Designing an antibody against a winged helix-turn-helix protein

The target is a winged helix-turn-helix domain-containing protein, possibly represented here by a single domain. The site takes in an arginine-rich helix, a second helix, neighboring loops and the end of the chain. The binder is an antibody Fv, with residues numbered sequentially along each chain. Every structure here, and every gain, loss or tie in binding, is computed rather than measured.

Target sequence: MSTNTKNQTNRILRYLRSGRGITPMSALTRFKCMRLAARIEELRDAGIRIHSRMMNRGGKRFACYSLA

Starting design: VH: QVQLPESGPRLVKPSETLSLTCSVSGESVSSSSYVWTWIRQHPGKGLEWIGNIYHTLRTLYSPSLKTRLTISIDTSKNQFYLRLNSATAADTAVYYCARLQLEPDGDLYDDLGMGVWGQGTTVTVSS VL: DIVMTQSPLSLPVTPGEPASISCRSSQSLNPFDIQPVLDWYLQKPGQSPQLLIYLVSNRASGVPDRFSGSGSGTYFTLKISRVEAEDVGVYYCMQTSYSESTFGQGTKVEIK

Modelled complex:
Amino acid sequence: MSTNTKNQTNRILRYLRSGRGITPMSALTRFKCMRLAARIEELRDAGIRIHSRMMNRGGKRFACYSLA
Amino acid sequence: QVQLPESGPRLVKPSETLSLTCSVSGESVSSSSYVWTWIRQHPGKGLEWIGNIYHTLRTLYSPSLKTRLTISIDTSKNQFYLRLNSATAADTAVYYCARLQLEPDGDLYDDLGMGVWGQGTTVTVSS
Amino acid sequence: DIVMTQSPLSLPVTPGEPASISCRSSQSLNPFDIQPVLDWYLQKPGQSPQLLIYLVSNRASGVPDRFSGSGSGTYFTLKISRVEAEDVGVYYCMQTSYSESTFGQGTKVEIK
């Protein structure tokens, strides 16, 4: 895992600690993260429990992830 | 000064629901700076984390208790609650509420520990 | 689940002498180079726990500078440079690096 990718995963985790959920758009705009699902899988592989909920908005489906 | 007194029945019968209230004075339960926490301590034993509730109303629960556990907030009363269904003797403990401080760094948050604790309330589960 | 193991479990001390308590986690508390979320608490006899150290090494407000914390990875230490009589009680480490909080089993510090 590159240093830049670890930085994104780190920041996403620290964001989730506020009790908020994160979406692909939010991850892109806040952390320049193009591949949120990959960062979430890295967190899960490390043993961090993360809940995902599928959302529909404007005809598009995407996930919202939160600590579980 | 912030205070977190716990209250509720001291004796609970097996199979019934253990219900506790933490009354918060000196600040708001809806503040985004804090996380509201339940901890317990079994007789003669150490501390065990039960769960957290956030200002977003999201909860985190101890995996061992998750299937029986509900933590909630009432902002109008400035209180948060613990409900533990299907109580058994193993739930006998001193129960504490505590306040975990979050420190923001932009959109990121760091846990600064539980700096404020209630005095604790003993709950016995016995027939 | 992350298990936190404290050593020693019982620590008799003489006032004026240093003391050290260790806490070992079953896996690293630095995933993705994150700052470990590792706290130390003291429960004095008959009292609620009180925060001593947060984020490994930061003293909570009002905590004397004779208390210090250090560590990384899987191994963390609380040190008391010169023990005083008011320092007796049970010391707990706690981690929250993985969202769930886990306490160590406690170290009872008492005057011998």

Each trial makes one or more swaps in the parent sequence, the best design up to that point, and is compared with it.

What happens with heavy-chain R58K and L60I plus light-chain V37L and E100P? Computed binding goes up. In CDR-H2, K58 keeps the arginine's hydrogen bond to target S66 but trades a bond to the G19 backbone for one to the L67 backbone. I60 covers target L67 and A68 as leucine did. In CDR-L1, the longer L37 rests against target R17, which valine only grazed. P100 in CDR-L3 gives up a salt bridge to target R49, while light-chain D1 gains one and light-chain S99 bonds to R49 through its backbone. No swap can be credited alone, and all four enter the parent sequence.

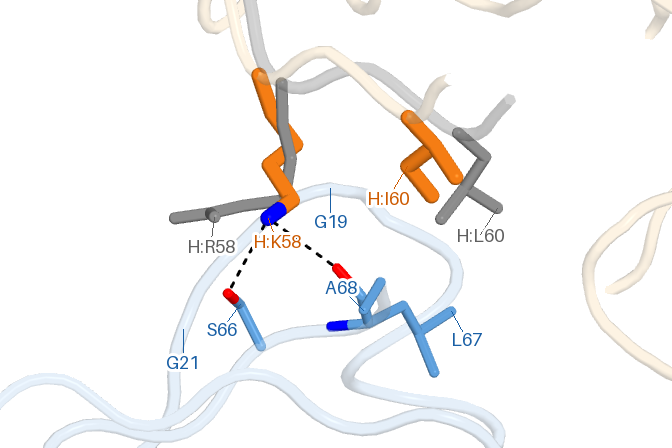
Heavy-chain R58K and L60I near target G19, S66, L67 and A68, with old side chains in gray, new ones in orange and target residues in blue. Each close-up shows one of several predicted models, with close polar atoms joined by dashes; only those that persist from model to model count as bonds in the text.

How does light-chain L37S fare? Computed binding is about the same. The small serine loses most of leucine's contact with target R17, which suggests that this contact contributes little. The parent sequence keeps L37.

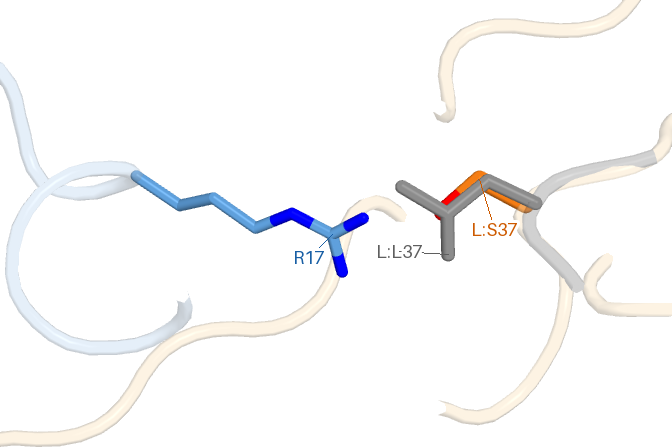
Light-chain L37S beside target R17.

What does heavy-chain Y54F do? The modelled interaction gets much weaker. This CDR-H2 swap removes only a hydroxyl, and the ring still lies against target S18 and G19. Elsewhere, heavy-chain I60 loses target A68 and light-chain F32 loses target N10, while other contacts form. These changes do not readily explain so large a drop. Y54 stays.

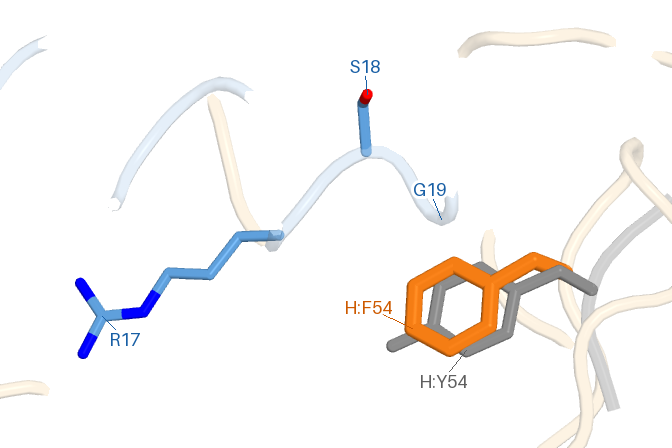
Heavy-chain Y54F beside target R17, S18 and G19.

And heavy-chain Y54A? This variant is expected to be a far weaker binder, and it cannot be placed reliably on the target. Alanine removes the ring that covered target S18 and G19, probably a useful flat surface against such small residues. The swap is dropped.

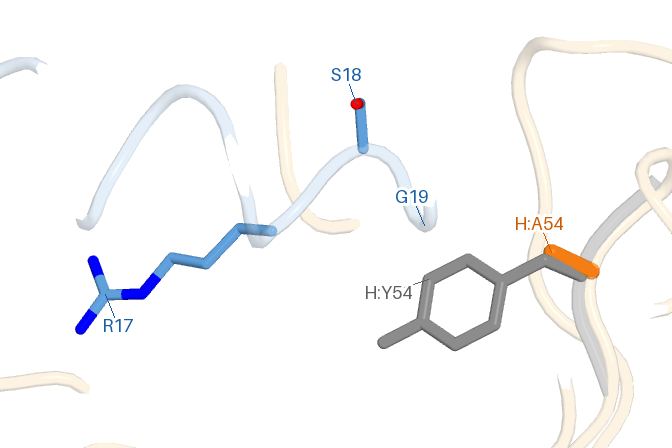
Heavy-chain Y54A, laid onto the parent sequence's pose, with target R17, S18 and G19.

What comes of heavy-chain L108P with light-chain Q27H, F32L and I34V? The set is computed to be strongly unfavorable. In CDR-H3, L108 nestled among target R11, R14, Y15 and F31, whereas proline makes no lasting contact. In CDR-L1, H27 loses glutamine's hydrogen bond to the target A46 backbone. F32 reached target M1, K6, T9, N10, E42, L43 and A46, but leucine retains only T9 and A46, and V34 loses target L13. Reduced nonpolar contact is a likely cause, though the blame cannot be divided. None is kept.

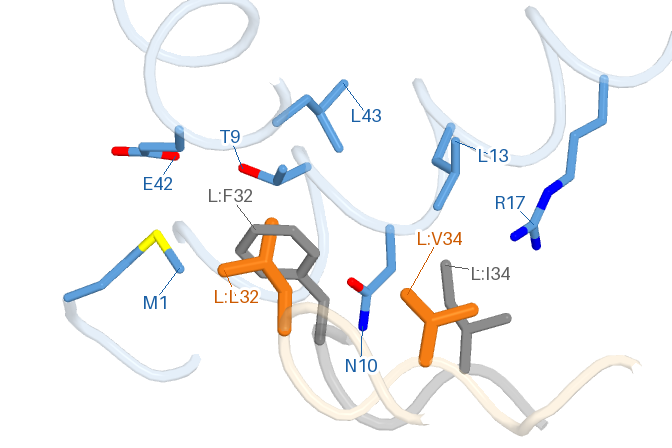
Light-chain F32L and I34V with target M1, T9, N10, L13, R17, E42 and L43.

How does heavy-chain D111Y compare? It is expected to be a stronger binder. The CDR-H3 aspartate had no persistent contact with the target, while tyrosine lies against target R17. An aromatic ring suits arginine's flat, charged end and its hydrocarbon stem, which plausibly explains the gain. Y111 joins the parent sequence.

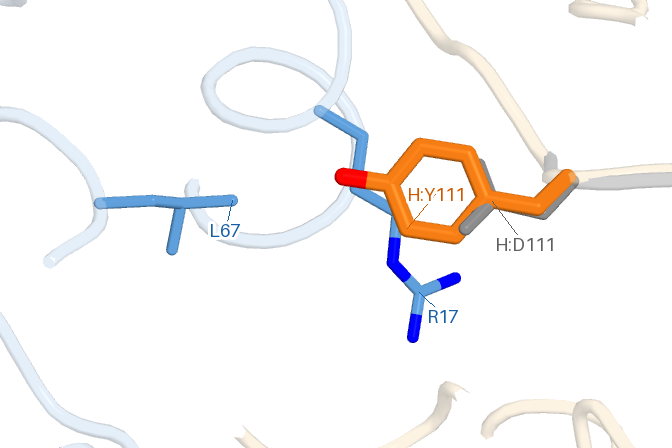
Heavy-chain D111Y with target R17 and L67.

What follows from heavy-chain K58E? Computed binding goes down sharply. Glutamate forms a salt bridge with target R20 but loses lysine's hydrogen bonds to S66 and the L67 backbone. The antibody settles differently, pulling heavy-chain Y54 off target S18 and G19 and heavy-chain I60 off L67. Glutamate cannot donate hydrogen bonds as lysine does, and new salt bridges, including those from heavy-chain D105 to target R11 and R14, apparently do not compensate. K58 remains.

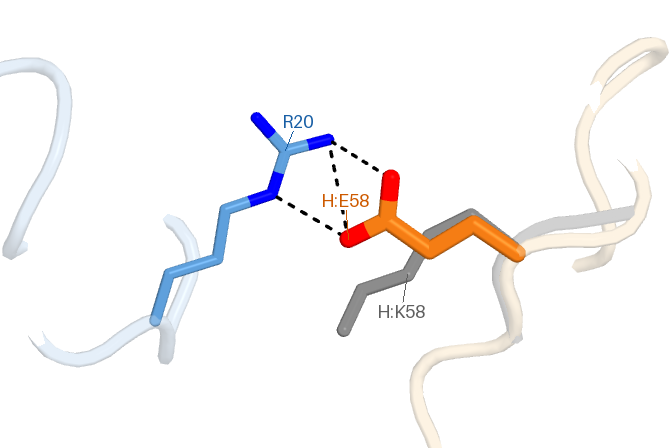
Heavy-chain K58E and target R20, with the earlier binder laid onto the new pose.

What about heavy-chain Y54W, I60T and L102D with light-chain Y98W? The modelled interaction gets far weaker, and no dependable arrangement emerges. Tryptophans enlarge the rings that met target S18 and G19 (position 54) and G47 and I48 (position 98). Threonine brings polarity to the contact with target L67 and A68, and aspartate replaces a CDR-H3 leucine that only brushed target R17. The cause is unresolved, and the set is discarded.

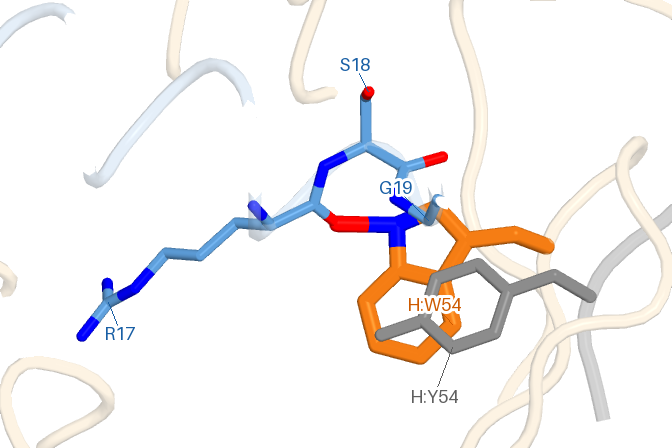
Heavy-chain Y54W with target R17, S18 and G19.

Where do heavy-chain I60F and Y109Q with light-chain D33E and S97W lead? Computed binding falls steeply, leaving the position of the antibody uncertain. In the parent sequence, Y109 lies against target R17 and S18 and bonds backbone to backbone with R14, while D33 forms a salt bridge with target K6. Glutamine removes that ring and glutamate lengthens that acid. The other swaps add bulk near target L67 and A68 (position 60) and R17 and I48 (position 97). Any of these could be responsible, and none is adopted.

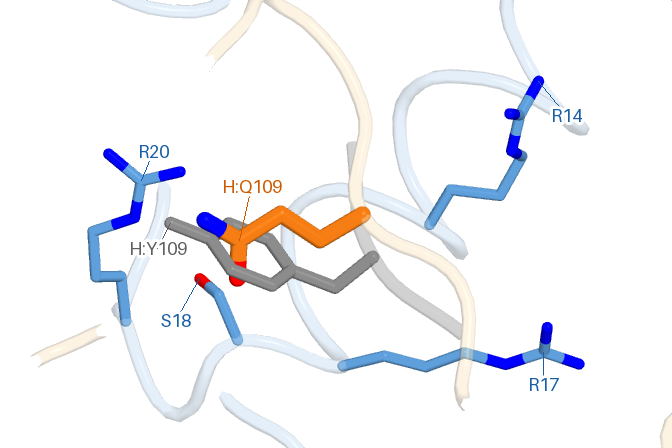
Heavy-chain Y109Q with target R14, R17, S18 and R20.

What is the effect of light-chain Y98V? The modelled interaction is essentially unchanged. Valine in CDR-L3 loses target G47 but holds I48, and heavy-chain Y54 gains a hydrogen bond to the target R17 backbone. A smaller nonpolar side chain seems sufficient here. The parent sequence retains Y98.

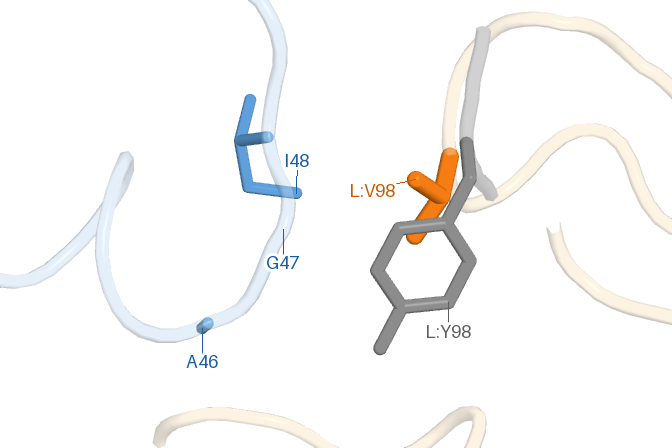
Light-chain Y98V with target A46, G47 and I48.

How do heavy-chain Y54F and T56S behave alongside light-chain D33Q and L37I? Together they are computed to be roughly neutral. F54 and I37 preserve their predecessors' contacts, S56 loses a hydrogen bond to the target G19 backbone, and Q33 loses the salt bridge to target K6. Possibly offsetting this, heavy-chain D107 pairs with target R20 and heavy-chain Y111 bonds to the R17 backbone. Y54F was costly alone, so its effect appears to depend on its neighbors. The parent sequence stands.

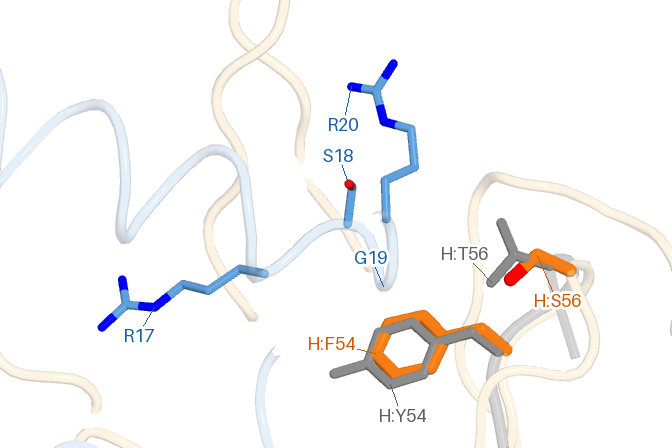
Heavy-chain Y54F and T56S with target R17, S18, G19 and R20.

What results from heavy-chain T56L, I60V and L102W with light-chain S99L? The variant is expected to be a much weaker binder. Leucines remove the hydroxyls of T56 and S99, and hydrogen bonds to target G19, R49 and A68 disappear. The shorter V60 scarcely reaches target L67 and A68. W102 gains contact with target R17, but heavy-chain Y109 loses its backbone bond to R14. The combined losses probably outweigh the added ring, and the swaps are left behind.

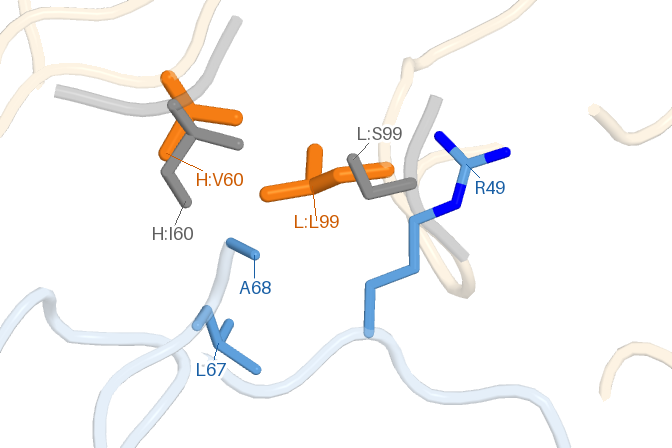
Heavy-chain I60V and light-chain S99L with target R49, L67 and A68.

What happens when heavy-chain K58E, I60K and D107P accompany light-chain D33E? The combination is computed to be highly unfavorable. E58 again lacks lysine's hydrogen bonds, and P107 in CDR-H3 stays against target Y15 but loses the salt bridge to R30. K60 still meets target L67 and A68, and E33 still pairs with K6. K58E was damaging alone and may account for much of the loss. Nothing carries forward.

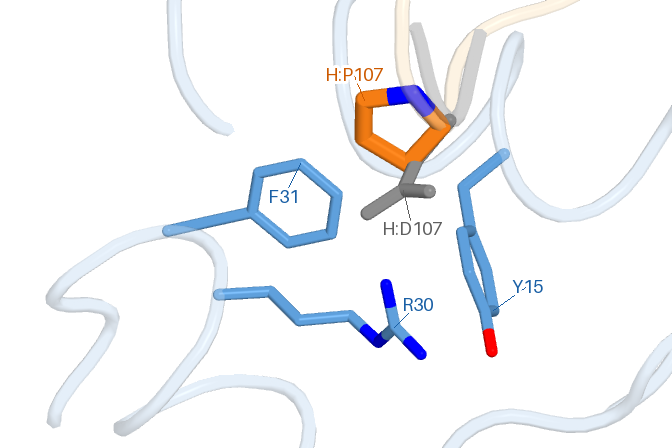
Heavy-chain D107P with target Y15, R30 and F31.

How do heavy-chain Y54H, L102S and Y109F fare with light-chain S97T? Computed binding goes down a long way, with no trustworthy placement on the target. Histidine offers a smaller, more polar ring where tyrosine covered target S18 and G19, and F109 removes a hydroxyl from the ring beside R17 and S18. The old L102 and S97 were only marginally in contact. The culprit is unclear, and the parent sequence is unchanged.

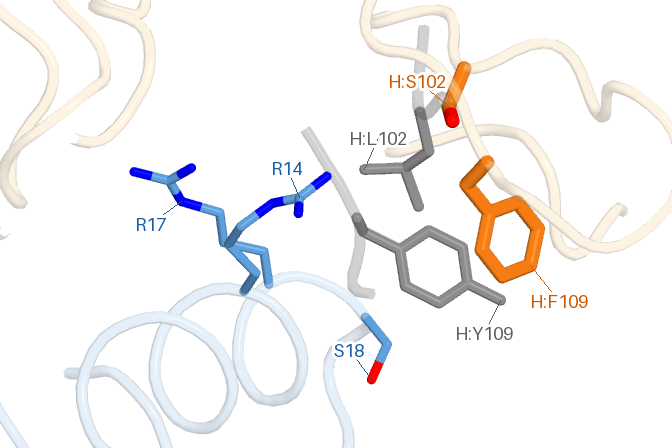
Heavy-chain Y109F and L102S, laid onto the parent sequence's pose, with target R14, R17 and S18.

What does light-chain L37H do? The modelled interaction holds about level. Histidine keeps the contact with target R17 and adds a hydrogen bond to it, without evident benefit. As with serine, the position appears tolerant, and L37 stays.

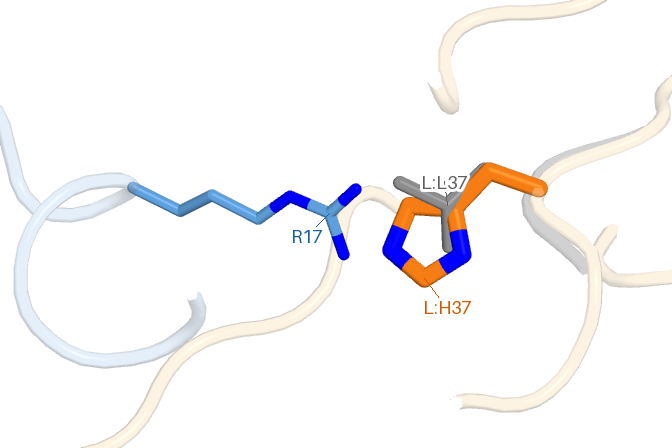
Light-chain L37H beside target R17.

Which design is best overall? It carries heavy-chain R58K, L60I and D111Y with light-chain V37L and E100P. It is expected to be a far stronger binder than the starting design, and its interface is predicted with confidence.

Final design: VH: QVQLPESGPRLVKPSETLSLTCSVSGESVSSSSYVWTWIRQHPGKGLEWIGNIYHTLKTIYSPSLKTRLTISIDTSKNQFYLRLNSATAADTAVYYCARLQLEPDGDLYDYLGMGVWGQGTTVTVSS VL: DIVMTQSPLSLPVTPGEPASISCRSSQSLNPFDIQPLLDWYLQKPGQSPQLLIYLVSNRASGVPDRFSGSGSGTYFTLKISRVEAEDVGVYYCMQTSYSPSTFGQGTKVEIK

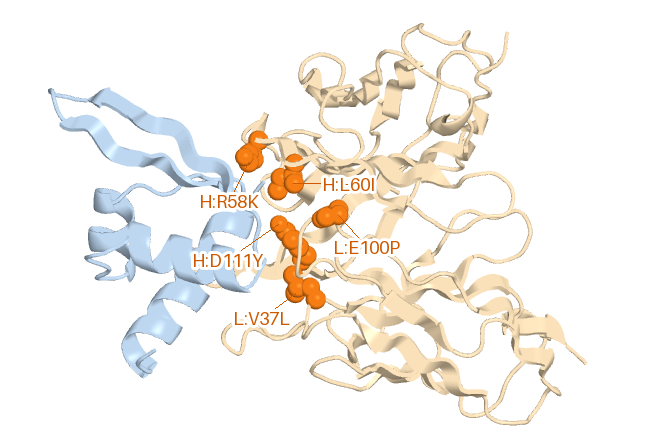
The whole final complex, with the target in pale blue, the binder in pale orange and side chains that differ from the start as orange spheres.

What does this target want from a binder? The predictions favor an aromatic ring at heavy-chain 111 against target R17, tyrosine at heavy-chain 54 over target S18 and G19, and a hydrogen-bond donor such as lysine at heavy-chain 58 for target S66 and L67. With less direct evidence, they favor keeping the broad nonpolar contacts of heavy-chain I60, L108 and Y109 and light-chain F32 and I34, the hydroxyl of light-chain S99, and the acids at heavy-chain 107 and 110 facing target R30, R14 and R17. Light-chain 37 and 98 leave room for variation. The predictions argue against removing the ring at heavy-chain 54, trimming several nonpolar contacts at once, or placing glutamate at heavy-chain 58, even on a target so rich in arginine.